Target: DUF7674 domain-containing protein, from Vibrionales

Target sequence: MFFEEKMKISPSEVLPAFVDIYPDYREHFIKEADYWIDEKGAISVHSLFSIFSSLVVERFLLGEYEKSEELFGFIDLAIKVGDKEVSNAACTCFVENLVNIASTKTDFELSHFWSLLGPLATEFADNYMAENF

Starting binder, a 76-residue minibinder: SEEEDDLRAFLYGRLHGWLYQFLEAMKEAEKKGKPISDKQYKIAEEVIAKLKKPAEDLTIEEIQSLIQKLKDNIPQ

Here is the predicted structure of the unmutated complex.
């Protein structure tokens, strides 16, 4: 029982992890609080990962790839040991979002990020591409 | 079934992701002075309202339909 809880990433741990990787994102998440926290204080991890994916795309479009190993290491960790909601959001709102943006924007391409994906994110992205493209 | 519940939860997460992209595309279009249609506003409002409910209150078919609406109408 208690060991299972220690091995899972909870929704409340997600935003601190993002800011630990990219401290400059703290102010952005504060500005966007209406997207990821409701009036009762409940956190939408899907909104957190969605916002994070957009910020990461912007960083990559500027040629800024610092801490990419740490970033995609966290994404793989979230997929592997996140609770069900966190693992789902890492897949659907971060990995899929990068693929979807690359499919719809002319200046962002799969080559900007594909080689940076960890093994779990790669496996998911490969399956997503096969099913939808 | 457990398999059906897992698929529903997964597609519910995908719907969240597409709504976010749709809302961001609406913001970008407005920044460029491009009009957003009444249909696009209604789609966003519909999906927002649906996502206030737990995934169990939506069918897989409903979630897939909403995802397709977002994809088909995403602002250029």
């Amino acid at each position: 029982m208690f060991f299972e809880e220690k091995m899972k990433i909870s929704p409340s741990e997600v935003l601190p992890a993002f800011v630990d990787i990219y401290p400059d994102y703290r102010e952005h998440f504060i500005k966007e609080a209406d997207y990821w926290i409701d009036e009762k204080g409940a956190i939408s991890v899907h909104s957190l990962f969605s916002i994070f994916s957009s910020l990461v795309v912007e960083r990559f479009l500027l040629g800024e790839y610092e801490k990419s190993e740490e970033l995609f290491g966290f994404i793989d960790l979230a997929i592997k040991v996140g609770d069900k909601e966190v693992s789902n959001a890492a897949c659907t709102c971060f990995v899929e979002n990068l693929v979807n943006i690359a499919s719809t924007k002319t200046d962002f391409e799969l080559s900007h990020f594909w080689s940076l994906l960890g093994p779990l994110a790669t496996e998911f992205a490969d399956n997503y591409m096969a099913e939808n493209f | 079934s457990e398999e059906e519940d897992d698929l529903r939860a997964f597609l519910y997460g995908r719907l969240h992701g597409w709504l976010y992209q749709f809302l961001e595309a609406m913001k970008e279009a407005e920044k460029k002075g491009k009009p957003i249609s009444d249909k696009q506003y209604k789609i966003a409002e519909e999906v927002i309202a649906k996502l206030k409910k737990p995934a169990e209150d939506l069918t897989i078919e409903e979630i897939q339909s909403l995802i397709q609406k977002l994809k088909d109408n995403i602002p250029q």

Every structure and every outcome below is computed, not measured, so experiments could tell a different story.

### Round 1: D5E, G13S, Y20F

The first round makes three mutations in the binder's helix 1: D5E, G13S and Y20F. Compared with the incumbent, here the starting design, the modelled interaction gets much weaker, and the incumbent stays.

Before the change, Asp5 has no steady contact with the target. Gly13 offers a backbone hydrogen bond to target Thr92, and Tyr20 lies against target Ser50 and Ile51. Afterwards the model cannot settle on a placement for the binder, so no new contacts can be read. Y20F removes a polar hydroxyl, which may matter beside a serine, but the three mutations came together and none can be singled out.

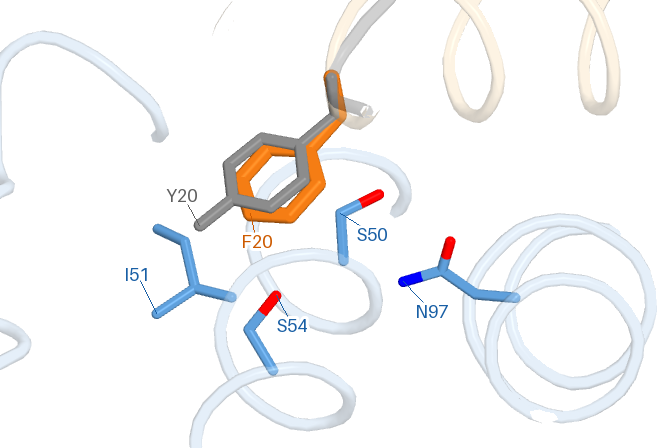
Y20F with the old side chain in gray, the new one in orange and target residues Ser50, Ile51, Ser54 and Asn97 in blue, the variant being laid onto the earlier design's pose. Dashes in these pictures mark polar contacts in a single prediction; the text follows the consensus of the predictions, so the two can differ.

### Round 2: H16F

A single mutation, H16F, is made in the middle of helix 1. It leaves the modelled interaction much weaker, and the starting design remains the incumbent.

His16 of the binder rests against His46 of the target. With phenylalanine in its place, the predicted binding pose is no longer dependable. Both side chains are aromatic, so the likelier problem is polarity: phenylalanine cannot form the hydrogen bonds that histidine can. Because nothing else changed, this result belongs to H16F alone.

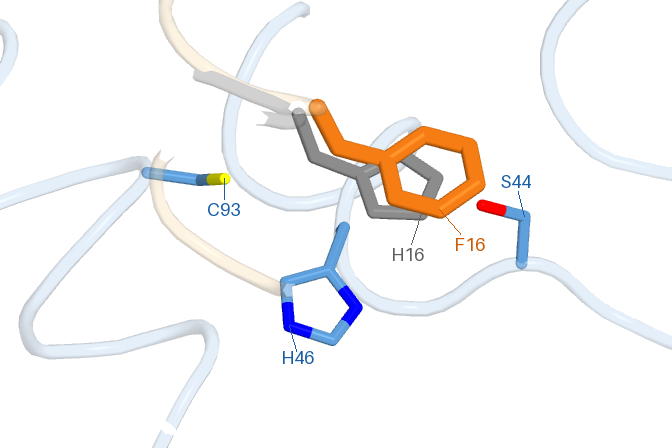
H16F beside target residues Ser44, His46 and Cys93, with the variant laid onto the earlier design's pose.

### Round 3: F10S, W18S

Two large aromatic residues of helix 1 become serine: F10S and W18S. Again the modelled interaction is much weaker than the incumbent's, and neither mutation is kept.

In the incumbent, Phe10 sits against target Thr92 and Phe124, while Trp18 lies against target Asn100. Once both are serine, the model finds no placement it trusts. Serine is small and polar, so the pair probably gives up too much nonpolar surface. The round does not show which loss costs more.

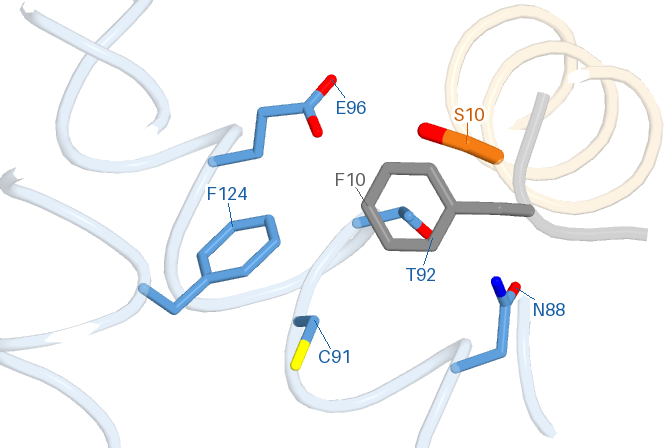
F10S with target residues Asn88, Cys91, Thr92, Glu96 and Phe124.

### Round 4: F10N, H16Y

This round pairs F10N with H16Y, again on the starting design. The outcome is a much weaker modelled interaction, so the incumbent is unchanged.

Phe10 starts out against target Thr92 and Phe124, and His16 against target His46. Neither new residue can be assigned contacts, because the predicted pose is lost. Asparagine is polar and smaller than phenylalanine, a doubtful exchange next to the target's own phenylalanine. Tyrosine does keep an aromatic ring and a polar group at position 16, yet its share of the result cannot be separated from that of F10N.

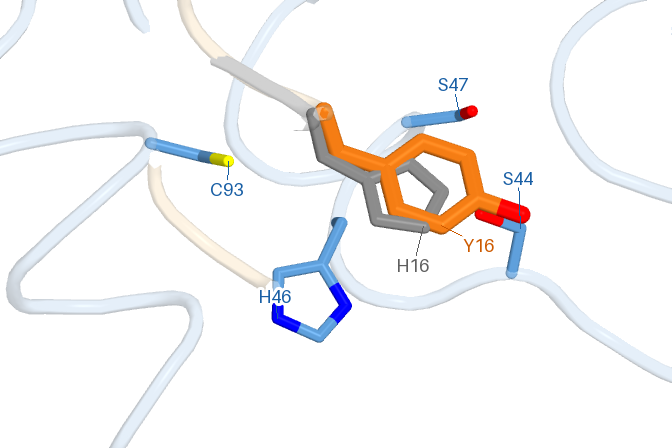
H16Y near target residues Ser44, His46, Ser47 and Cys93, with the variant laid onto the earlier design's pose.

### Round 5: Y20R

Y20R is tested by itself. The modelled interaction becomes much weaker, and the starting design is still the incumbent.

Tyr20 of the binder covers target Ser50 and Ile51. Arginine swaps that aromatic ring for a long, positively charged chain, and the model no longer commits to a binding pose. A charge is probably a poor partner for the nonpolar side chain of Ile51. Here there is only one mutation to account for the drop.

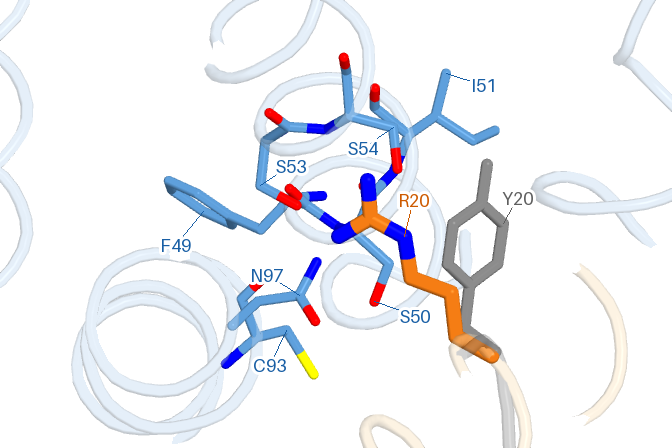
Y20R with target residues Phe49, Ser50, Ile51, Ser53, Ser54, Cys93 and Asn97, the variant laid onto the earlier design's pose.

### Round 6: A9G, F10L, G17N

Three helix 1 mutations go in together: A9G, F10L and G17N. The modelled interaction gets stronger, and all three are carried forward in a new incumbent.

At position 9, the backbone hydrogen bond to target Asn88 is the same with glycine as with alanine. Leu10 still meets target Phe124 but gives up Phe10's contact with Thr92. The largest change is at position 17, where glycine had only slight contact with the target. Asn17 forms hydrogen bonds with target Ser50 and Asn97 and also lies against Cys93 and Asn97. Elsewhere, the binder's Leu23 now meets target Tyr35. The new polar contacts of Asn17 are a plausible source of the gain, though the round does not isolate them.

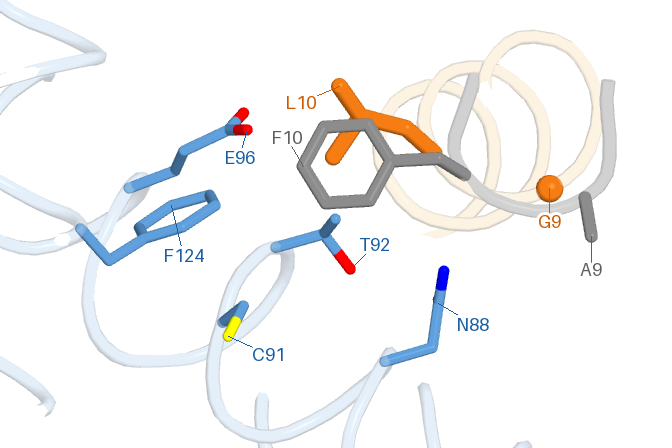
F10L and A9G with target residues Asn88, Cys91, Thr92, Glu96 and Phe124.

### Round 7: G13Y

The next mutation is G13Y, made on the new incumbent. It gives a much weaker modelled interaction and is dropped.

Gly13 lies close to target His46, Asn88, Thr92 and Cys93, touching each only lightly. Tyrosine puts a large aromatic side chain where there was none, and confidence in the pose disappears. The simplest inference is size: with four target residues so near, there is probably little room for a ring.

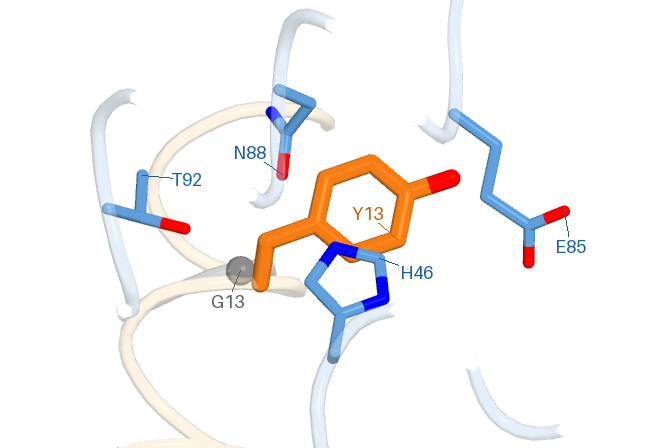
G13Y with target residues His46, Glu85, Asn88 and Thr92, the variant laid onto the earlier design's pose.

### Round 8: E24M

E24M changes one residue further along helix 1. The modelled interaction gets stronger than the incumbent's, and Met24 is carried forward.

Glu24 has a mixed role: it hydrogen-bonds to target Tyr35 and lies against it, but its negative charge is also close to that of target Glu32. Met24 keeps the contact with Tyr35 without the hydrogen bond. Relief from the repulsion between like charges probably outweighs that loss. Two contacts also appear elsewhere, from the binder's Leu10 to target Thr92 and from its Tyr12 to target His46.

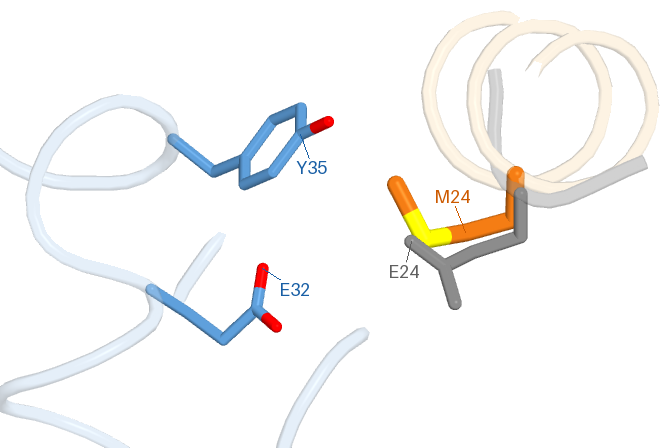
E24M with target residues Glu32 and Tyr35.

### Round 9: H16F, N17G

H16F returns, this time with N17G, which restores the starting design's residue at position 17. The modelled interaction is much weaker, and the incumbent holds.

The incumbent has His16 against target His46, and Asn17 hydrogen-bonded to target Ser50 and Asn97 while also touching Cys93. With both residues changed, no reliable pose remains. N17G removes a polar side chain and its hydrogen bonds, which may add to the damage. Even so, H16F had a similar result alone in round 2, so the cost of N17G stays unknown.

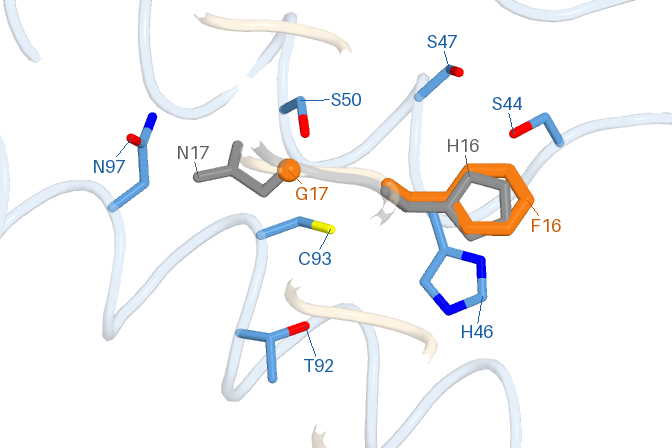
H16F and N17G with target residues Ser44, His46, Ser47, Ser50, Thr92, Cys93 and Asn97, the variant laid onto the earlier design's pose.

### Round 10: R14L, K27T

Both mutations here, R14L and K27T, replace a positively charged residue with an uncharged one. The modelled interaction falls to much weaker than the incumbent's, and both are discarded.

Arg14 forms a salt bridge with target Glu96 and lies against target Tyr128. Lys27 has only light contact with target Glu32 and Tyr35. After the change, the binder has no confidently predicted position. Leucine cannot pair with the negative charge of Glu96, so losing that salt bridge is a reasonable suspect, although K27T may contribute.

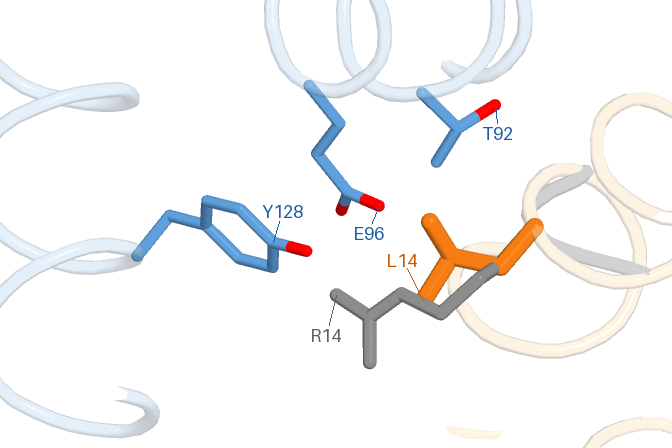
R14L with target residues Thr92, Glu96 and Tyr128, the variant laid onto the earlier design's pose.

### Round 11: G9R

Position 9 changes again, now by G9R alone. The modelled interaction gets weaker, though by less than in round 10, and Gly9 stays in the incumbent.

The backbone hydrogen bond to target Asn88 survives, as expected of a bond that does not use the side chain. What disappears is a contact elsewhere, between the binder's Tyr12 and target His46. Arginine's bulk may disturb the fit here, where the much smaller alanine and glycine have both been accommodated.

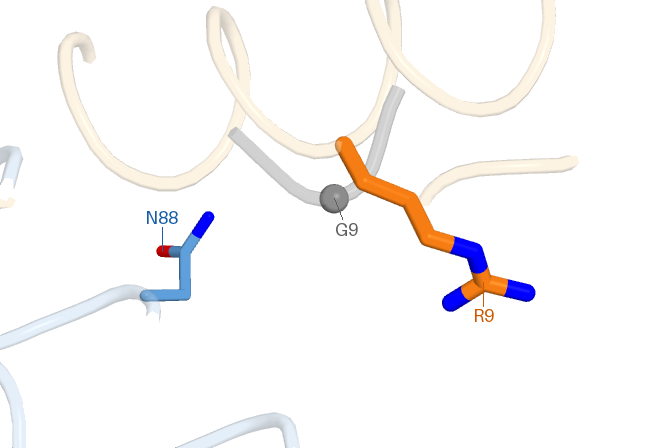
G9R with target residue Asn88.

### Round 12: H16F, Y20F, M24E

This round combines H16F and Y20F with M24E, which brings back the starting design's glutamate. The modelled interaction is much weaker, and the incumbent does not change.

This time contacts can be read. Phe16 touches target His46 and Ser47, and Phe20 keeps Tyr20's neighbors, target Ser50 and Ile51. Glu24 has only slight contact with target Tyr35, while the binder's Lys27 gains a hydrogen bond to that tyrosine. The contacts alone therefore do not explain so large a drop. Returning a negative charge near target Glu32 may be part of it, but the three effects cannot be separated.

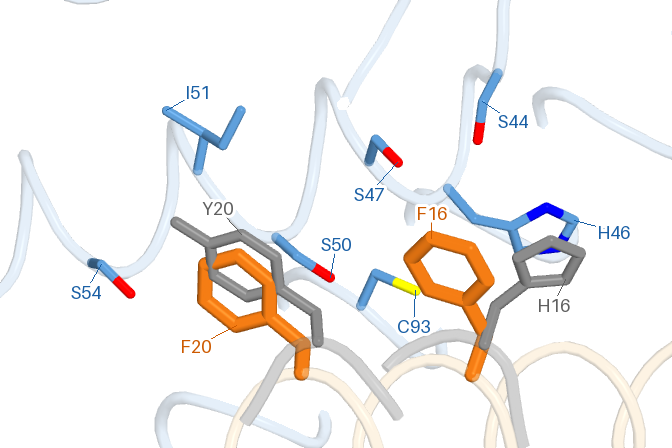
Y20F and H16F with target residues Ser44, His46, Ser47, Ser50, Ile51, Ser54 and Cys93.

### Round 13: G13S, D38P

G13S, last seen in round 1, is now paired with D38P in helix 2. The modelled interaction gets stronger, and both mutations join the incumbent.

Gly13 gave only a backbone hydrogen bond to target Thr92. Ser13 hydrogen-bonds to target His46 and lies against Asn88 and Thr92. The binder's Leu10 also reaches Asn88, while Tyr12 loses its contact with His46. Position 38 has no steady contact with the target before or after. A small polar side chain seems to suit this spot, but D38P could also have helped, for instance through the binder's own fold.

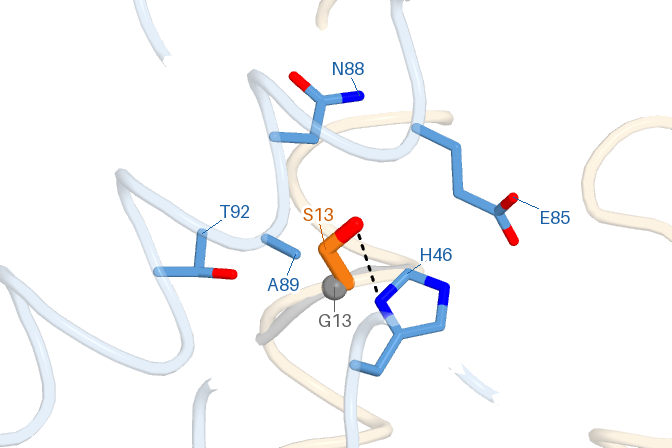
G13S with target residues His46, Glu85, Asn88, Ala89 and Thr92.

### Round 14: N17Q

N17Q is a small change made on its own: the same amide group on a longer side chain. The modelled interaction nevertheless gets much weaker, and Asn17 is kept.

Asn17 hydrogen-bonds to target Ser50 and Asn97 and touches Cys93. With glutamine, the predicted pose is no longer trustworthy. As the chemistry is nearly identical, length is the likely difference, with the longer chain probably unable to fit the same space.

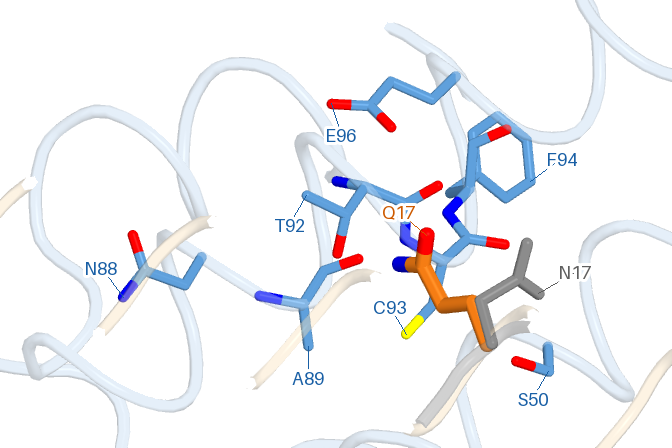
N17Q with target residues Ser50, Asn88, Ala89, Thr92, Cys93, Phe94 and Glu96, the variant laid onto the earlier design's pose.

### Round 15: L10F, L23F, K27A

Three mutations arrive together: L10F, L23F and K27A. They leave the modelled interaction much weaker, and the incumbent stands.

Leu10 sits against target Asn88, Thr92 and Phe124, Leu23 lightly meets target Tyr35, and Lys27 now forms a salt bridge with target Glu32. None of these contacts can be traced in the variant, which lacks a dependable pose. Alanine cannot replace lysine's positive charge, so the lost salt bridge may contribute. Phe10 was present in the starting design, so this result does not rule it out by itself.

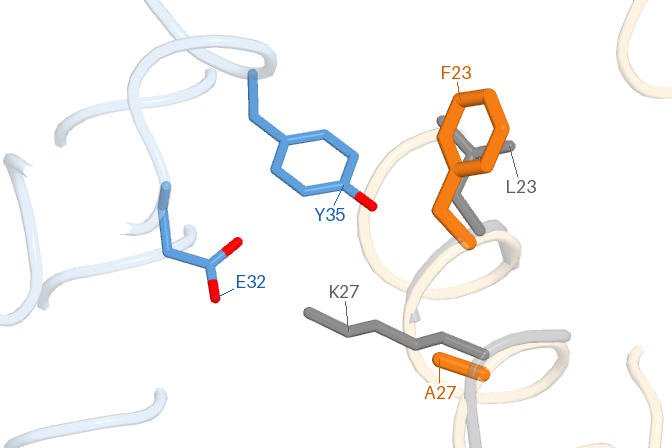
L23F and K27A with target residues Glu32 and Tyr35, the variant laid onto the earlier design's pose.

### Round 16: L10H, R14S, W18Y

The mutations are L10H, R14S and W18Y, all in helix 1. The modelled interaction gets much weaker, and none of them is adopted.

In the incumbent, Leu10 touches target Asn88, Thr92 and Phe124. Arg14 has its salt bridge with target Glu96 and lies against Thr92 and Tyr128, while Trp18 only grazes Asn100. The variant has no confident placement. Serine is too short and uncharged to stand in for arginine opposite Glu96, a likely part of the loss, but the other two mutations may share in it.

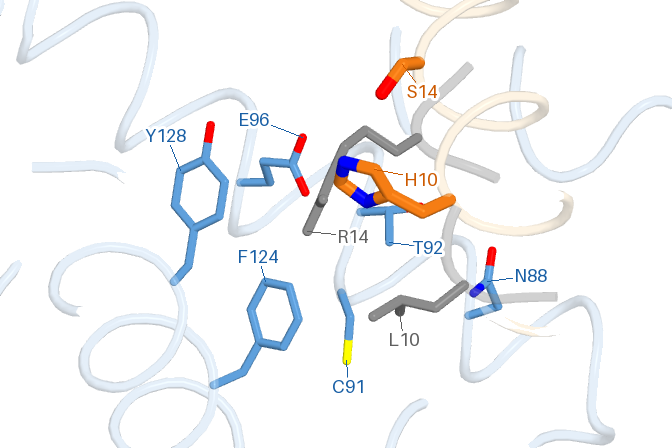
L10H and R14S with target residues Asn88, Cys91, Thr92, Glu96, Phe124 and Tyr128.

### The final design

The best design overall is the incumbent from round 13, which carries A9G, F10L, G13S, G17N, E24M and D38P. Its modelled interaction is much stronger than that of the starting design, and its predicted interface is confident.

Final binder: SEEEDDLRGLLYSRLHNWLYQFLMAMKEAEKKGKPISPKQYKIAEEVIAKLKKPAEDLTIEEIQSLIQKLKDNIPQ

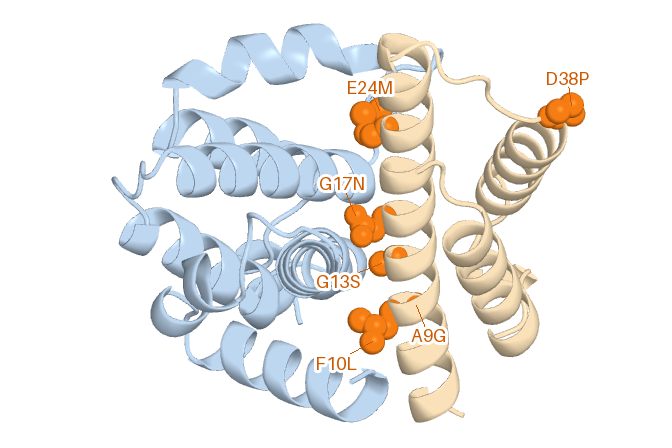
The whole final complex, with the target in pale blue, the binder in pale orange and the side chains that differ from the start as orange spheres.

### What this target wants from a binder

The predictions favor one helix, helix 1, carrying the whole interface. Near its start, Asp6 pairs with target Lys84, a salt bridge that no round tested. Position 9 favors a very small residue, with arginine predicted to be weaker. Position 10 favors a nonpolar side chain against target Phe124; the polar replacements all fared badly, though always in company.

In the center, size and polarity both seem to count. Position 13 appears to suit serine, and tyrosine is best avoided. Histidine is favored at 16, where phenylalanine alone fails in the predictions. Asparagine is favored at 17, and the longer glutamine is not. Tyrosine is the safest choice at 20, since arginine fails alone and phenylalanine failed only in combinations.

Charge should complement the target. Arg14 faces Glu96 and Lys27 faces Glu32, and every round that removed either charge came out much weaker, always with other mutations present. Near Glu32, position 24 favors uncharged methionine over glutamate.